The target is acyl carrier protein, with the sequence: MASVEEKVKQIIVEQLGVDEGEVTPNASFVDDLGADSLDTVELVMAFEEAFEIEIPDEDAEKIRTVKDAVDYITAHAKGGK

The starting antibody Fv, numbered sequentially along each chain, was: VH: QVQLQESGPGLVKPSETLSLTCTVSGFSVSKNTWHWVRQAPGKGLEWLGVIFKTGRTNYNTPFTSRLTISVDTSKNQFSLKLSSVTAADTAVYYCAREDDGPFDHWGQGTLVTVSS VL: EIVLTQSPDFQSVTPKEKVTITCRASQSIDSYLHWYQQKPDQSPKLLIKHASELASGIPSRFSGSGSGTDFTLTINSLEAEDAATYYCQQSYSLMKTFGQGTKLEIK

All structures and binding effects described here were predicted by computation, and none was measured.

## Variant 1

The heavy-chain replacement F52Y was predicted to leave the stability of the complex about the same. Phe52, in CDR-H2, lay against target Asp19, Gly21 and Glu22, and tyrosine covered the same patch. The ring apparently did the work, with the hydroxyl adding little. The starting design remained the reference.

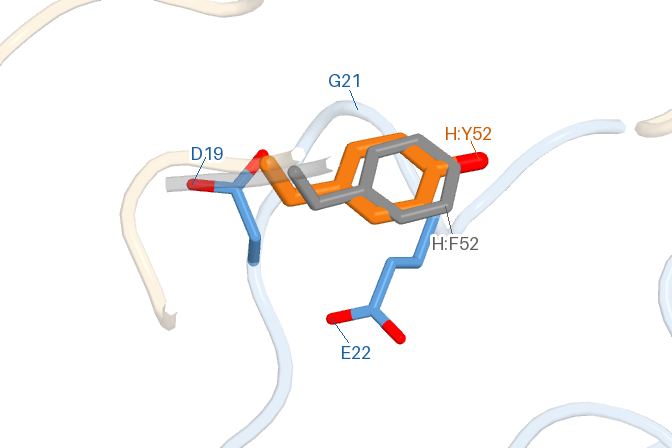
Heavy-chain F52Y, with the old side chain gray, the new one orange, and target Asp19, Gly21 and Glu22 blue. Throughout, dashed lines are the polar contacts of just the one model drawn; the text counts only contacts that most of the models share.

## Variant 2

Combining heavy-chain F52Y with light-chain D30A and S93D made no appreciable difference to predicted stability. Tyr52 again kept the ring's contacts, and Asp93 in CDR-L3 only grazed target Thr24 and Asn26, as serine had. Ala30 in CDR-L1 gave up a salt bridge to target Lys67, which suggested that this pair was dispensable, although the other replacements could have masked a cost. None was kept.

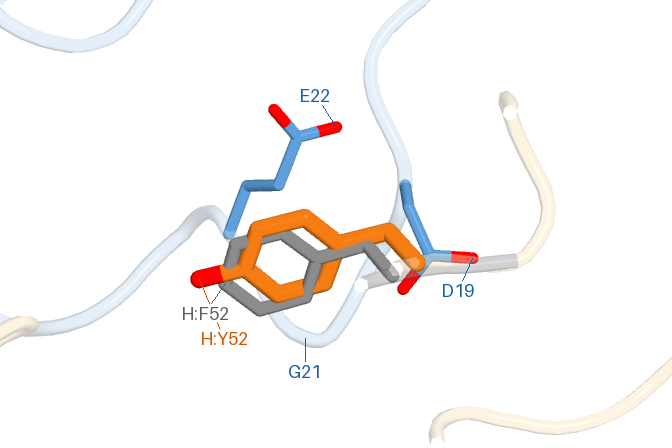
Heavy-chain F52Y beside target Asp19, Gly21 and Glu22.

## Variant 3

With heavy-chain T54H and light-chain Q27S and D30Q, the modelled complex was about as stable as the reference, which stayed in place. His54 extended threonine's contact with target Asp19 to Val18, while neighbouring heavy-chain Lys53 traded its salt bridge to Asp19 for a backbone hydrogen bond. In the light chain, Ser27 lost a faint contact with target Asn26, and Gln30 merely brushed target Pro25 and Lys67, again without the salt bridge.

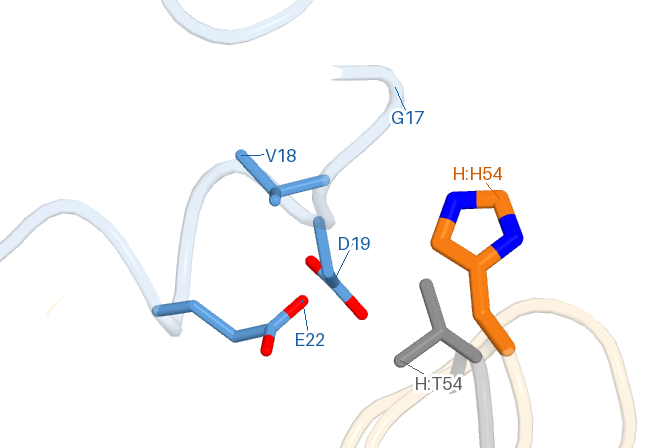
Heavy-chain T54H with target Gly17, Val18, Asp19 and Glu22.

## Variant 4

Heavy-chain F52K was predicted to destabilize the complex severely and was discarded. The variant could not be placed reliably on the target, so its contacts were unknown. Lysine might seem a natural partner for target Asp19 and Glu22, but a thin, flexible chain probably could not replace a flat ring lying across them and Gly21.

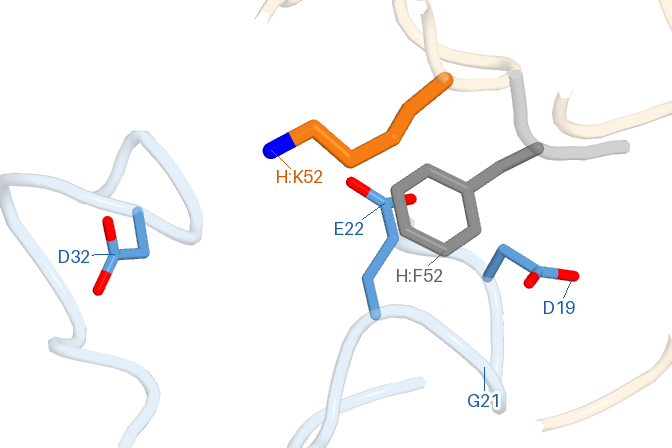
Heavy-chain F52K with target Asp19, Gly21, Glu22 and Asp32.

## Variant 5

Heavy-chain T33I, in CDR-H1, was predicted to stabilize the complex and became the reference. Threonine had scarcely reached target Asp19, whereas isoleucine rested against it. Heavy-chain Lys53 also gained a backbone hydrogen bond to Asp19, while light-chain Tyr92 lost its main-chain bond with target Asn26. The larger side chain, still β-branched, plausibly filled space beside the aspartate: even a charged residue offers carbon atoms to pack against.

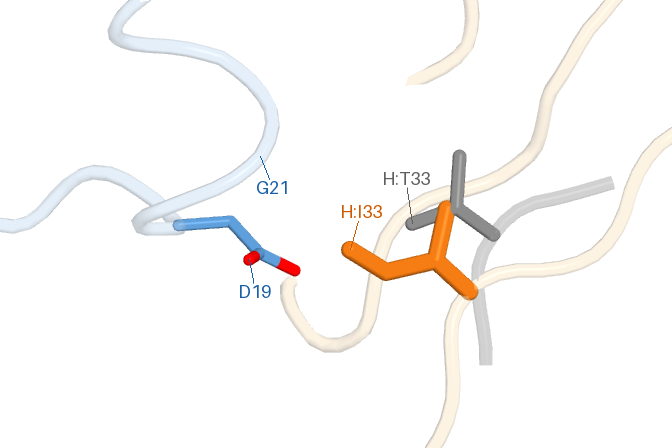
Heavy-chain T33I next to target Asp19 and Gly21.

## Variant 6

Together, heavy-chain I33Y and T54R and light-chain Y92G were predicted to destabilize the complex, and were dropped. Tyr33 added a hydrogen bond to the backbone of target Gly21, and Arg54 a salt bridge to target Glu22. Gly92 regained the main-chain bond with target Asn26 but lost tyrosine's packing against Pro25 and Asn26. The bridge from heavy-chain Lys53 to target Asp19 also disappeared, as did the contact of light-chain Leu94 with target Thr24. These losses may have outweighed the new polar bonds, though no single replacement could be blamed.

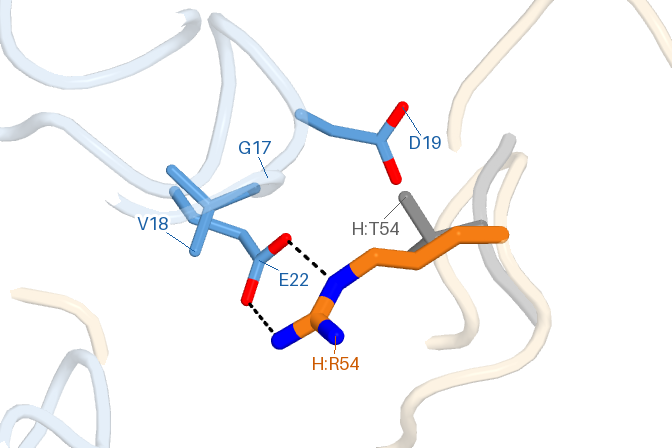
Heavy-chain T54R among target Gly17, Val18, Asp19 and Glu22.

## Variant 7

Light-chain S93T destabilized the predicted complex and was not retained. Serine had only skimmed target Thr24 and Asn26, while threonine pressed against Asn26. The contacts did not explain why this closer approach fared worse.

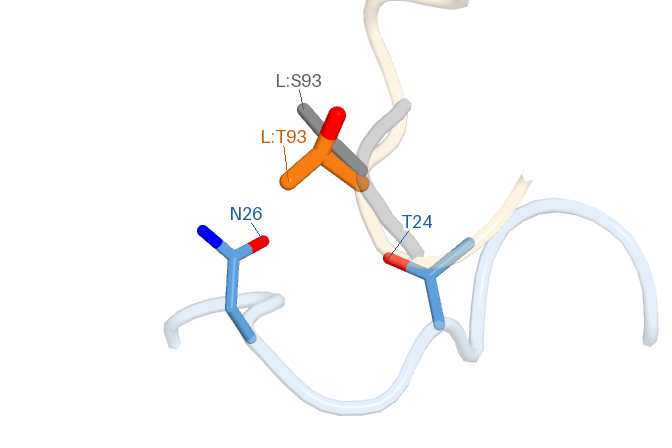
Light-chain S93T beside target Thr24 and Asn26.

## Variant 8

For heavy-chain R56I, the prediction was a large destabilization, and the reference stood. Arg56 in CDR-H2 had lain along target Glu22, formed a salt bridge with it and hydrogen-bonded to the backbone of target Asp32. No dependable binding geometry emerged with isoleucine, most likely because a hydrocarbon side chain could supply neither polar interaction.

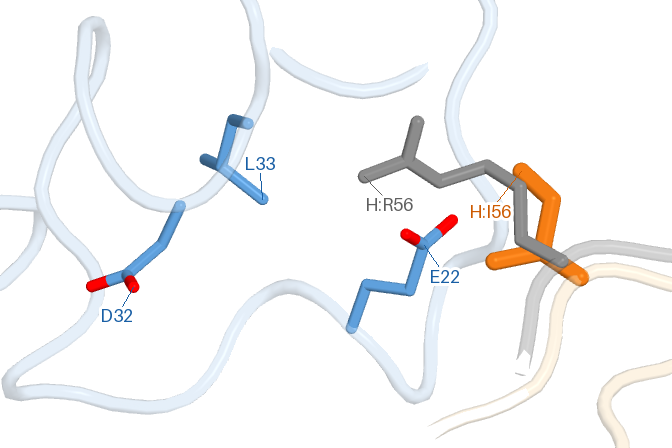
Heavy-chain R56I with target Glu22, Asp32 and Leu33.

## Variant 9

Heavy-chain F52W and R56K with light-chain L94Y were predicted to destabilize the complex and were set aside. Trp52 preserved the ring's contacts, and Lys56 kept both of arginine's polar bonds but no longer packed against target Glu22. Where Leu94 had touched target Glu22, Thr24 and Asp32, tyrosine reached only Asp32. Light-chain Tyr92 recovered its bond to target Asn26, but heavy-chain Lys53 lost its bridge to target Asp19. Looser packing around Glu22 was one possible cause.

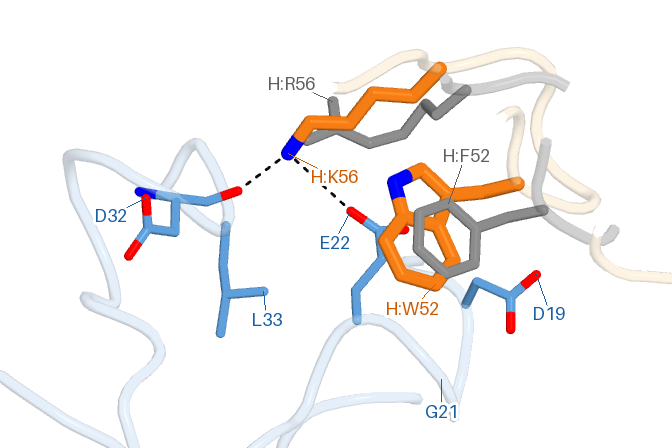
Heavy-chain F52W and R56K with target Asp19, Gly21, Glu22, Asp32 and Leu33.

## Variant 10

Heavy-chain K53R was predicted to stabilize the complex and joined T33I in the reference. Lysine had formed salt bridges with target Asp19 and Glu20. Arginine bridged only to Asp19, keeping the packing and backbone hydrogen bond there. A gain despite a lost partner suggested that the planar guanidinium group engaged this carboxylate more favourably than an amine did.

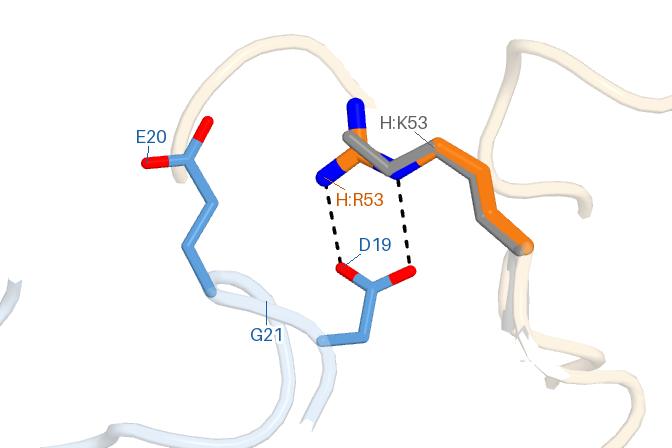
Heavy-chain K53R near target Asp19, Glu20 and Gly21.

## Variant 11

Heavy-chain R53E strongly destabilized the modelled complex, so Arg53 stayed. The packing and backbone hydrogen bond to target Asp19 survived, and heavy-chain Thr54 even gained a hydrogen bond to target Glu22. The salt bridge, however, gave way to two negative charges close together, making electrostatic repulsion the likely explanation.

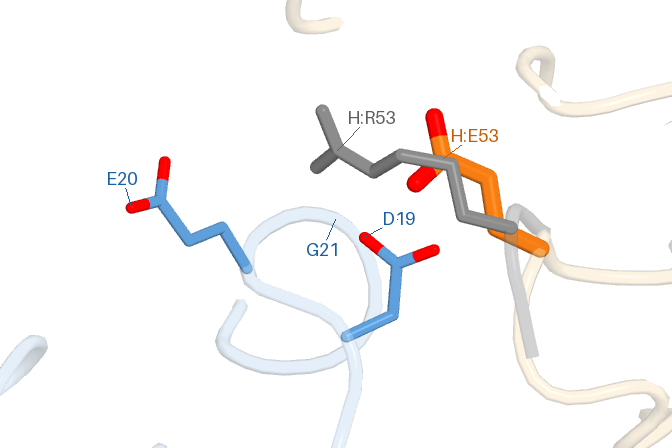
Heavy-chain R53E near target Asp19, Glu20 and Gly21.

## Variant 12

Heavy-chain I33H and F52H, made with light-chain S93Y, were predicted to destabilize the complex greatly and were not carried forward. There was no trustworthy arrangement from which to read new contacts. Ile33 and Phe52 had both leaned on target Asp19, and the more polar histidines may have packed there poorly. Tyrosine in place of the small Ser93 could also have contributed.

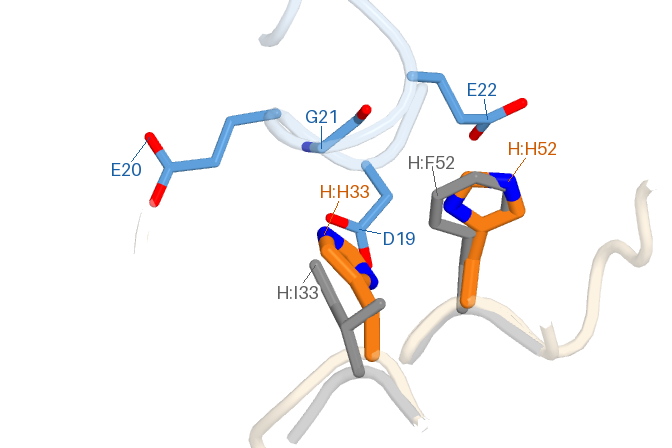
Heavy-chain F52H and I33H laid onto the earlier design's pose, with target Asp19, Glu20, Gly21 and Glu22.

## Variant 13

Heavy-chain K31D, F52Y and N58R were predicted to stabilize the complex greatly, and all three entered the reference. Asn58 in CDR-H2 had made no lasting contact, but arginine reached target Glu22 with a salt bridge and the backbone of target Asp32 with a hydrogen bond. Tyr52 kept the ring's contacts and had been neutral alone, while position 31 had no steady partner before or after. Arg58 was therefore the likeliest contributor, although no variant isolated it.

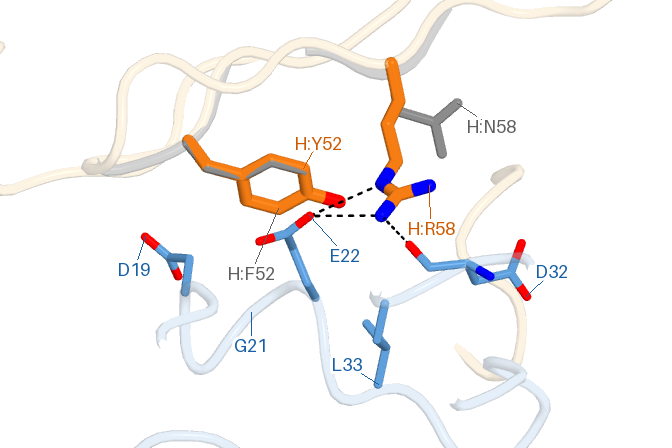
Heavy-chain F52Y and N58R with target Asp19, Gly21, Glu22, Asp32 and Leu33.

## Variant 14

A large destabilization was predicted for heavy-chain Y52R, T54H and R56N, leaving the reference unchanged. The antibody could not be positioned with confidence. It had lost both the ring over target Gly21 and the Arg56 side chain that paired with target Glu22. Removing either had been very costly in variants 4 and 8, so these were likelier causes than T54H, which had been tolerated within variant 3.

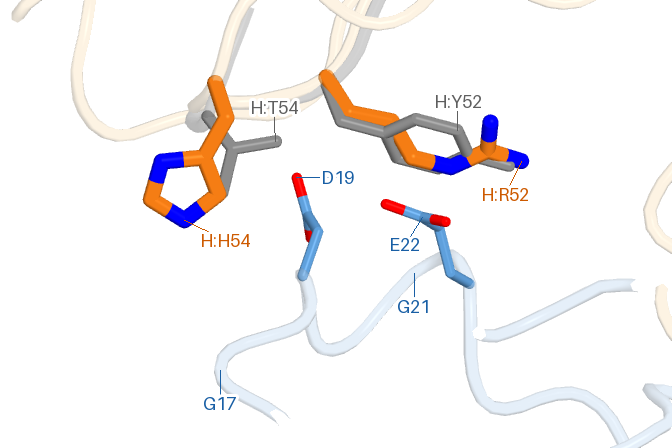
Heavy-chain Y52R and T54H with target Gly17, Asp19, Gly21 and Glu22.

## Variant 15

Heavy-chain T54V plus light-chain S93Y and L94Q destabilized the computed complex, and none was adopted. Val54 kept threonine's contact with target Asp19, and Tyr93 settled against target Asn26, as Thr93 had in variant 7. Gln94 made hydrogen bonds to target Glu22, Thr24 and Asp32 but lost leucine's packing against Glu22 and Ala27. Heavy-chain Arg58 switched its salt bridge from Glu22 to Asp32. The new bonds perhaps failed to repay the cost of stripping water from glutamine, though the replacements were not tested separately.

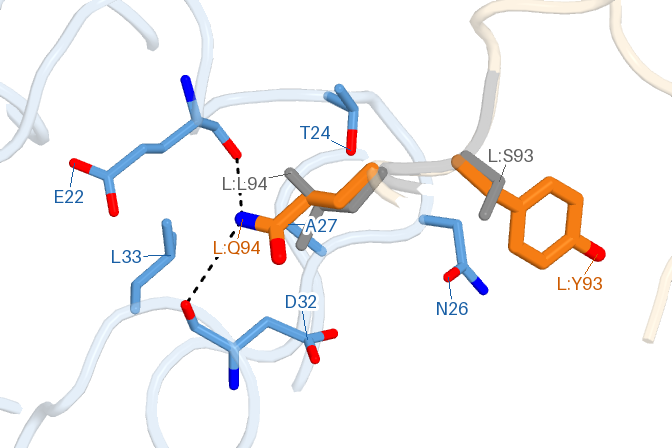
Light-chain L94Q and S93Y with target Glu22, Thr24, Asn26, Ala27, Asp32 and Leu33.

## Variant 16

Heavy-chain R53K was predicted to destabilize the complex, and arginine was retained. Lysine kept the packing and backbone hydrogen bond to target Asp19, but its salt bridge went to target Glu20 instead. This agreed with variant 10 and supported the inference that arginine was the better partner for Asp19.

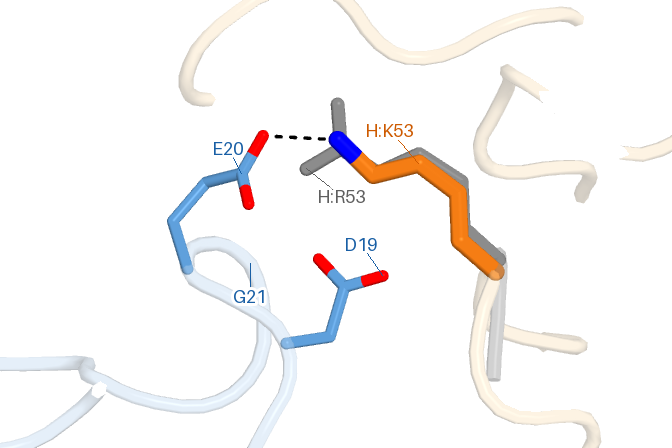
Heavy-chain R53K near target Asp19, Glu20 and Gly21.

## The resulting design

The best design was variant 13, predicted to form a far more stable complex than the starting antibody. It carried heavy-chain K31D, T33I, F52Y, K53R and N58R, with the light chain unchanged.

Its sequence was: VH: QVQLQESGPGLVKPSETLSLTCTVSGFSVSDNIWHWVRQAPGKGLEWLGVIYRTGRTRYNTPFTSRLTISVDTSKNQFSLKLSSVTAADTAVYYCAREDDGPFDHWGQGTLVTVSS VL: EIVLTQSPDFQSVTPKEKVTITCRASQSIDSYLHWYQQKPDQSPKLLIKHASELASGIPSRFSGSGSGTDFTLTINSLEAEDAATYYCQQSYSLMKTFGQGTKLEIK

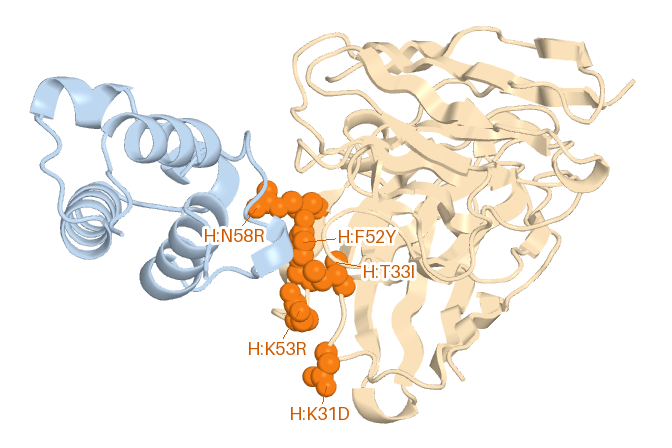
The whole final complex, with the target pale blue, the antibody pale orange and the side chains that differ from the start as orange spheres.

The predictions favoured a binder that met the target's acidic Asp19 and Glu22 with close packing and well-placed arginines. In the heavy chain, that meant Ile33 and Arg53 against Asp19, phenylalanine or tyrosine at 52 across Gly21, and Arg56, probably helped by Arg58, at Glu22. In the light chain, the better designs kept a small Ser93 and, on less direct evidence, aromatic Tyr92 over target Pro25 and Asn26 and aliphatic Leu94 against target Glu22, Thr24, Ala27 and Asp32. The bridge from light-chain Asp30 to target Lys67 appeared optional. The contacts of light-chain Tyr32 with target Glu5 and Pro25, and of heavy-chain Asp100 with target Lys9, went untested.

The predictions argued against an acid at heavy-chain 53, a hydrophobic residue such as isoleucine at 56, and giving up the ring at 52, even for a complementary charge. They also disfavoured added bulk at light-chain 93 and variants that traded packing at light-chain 92 or 94 for hydrogen bonds.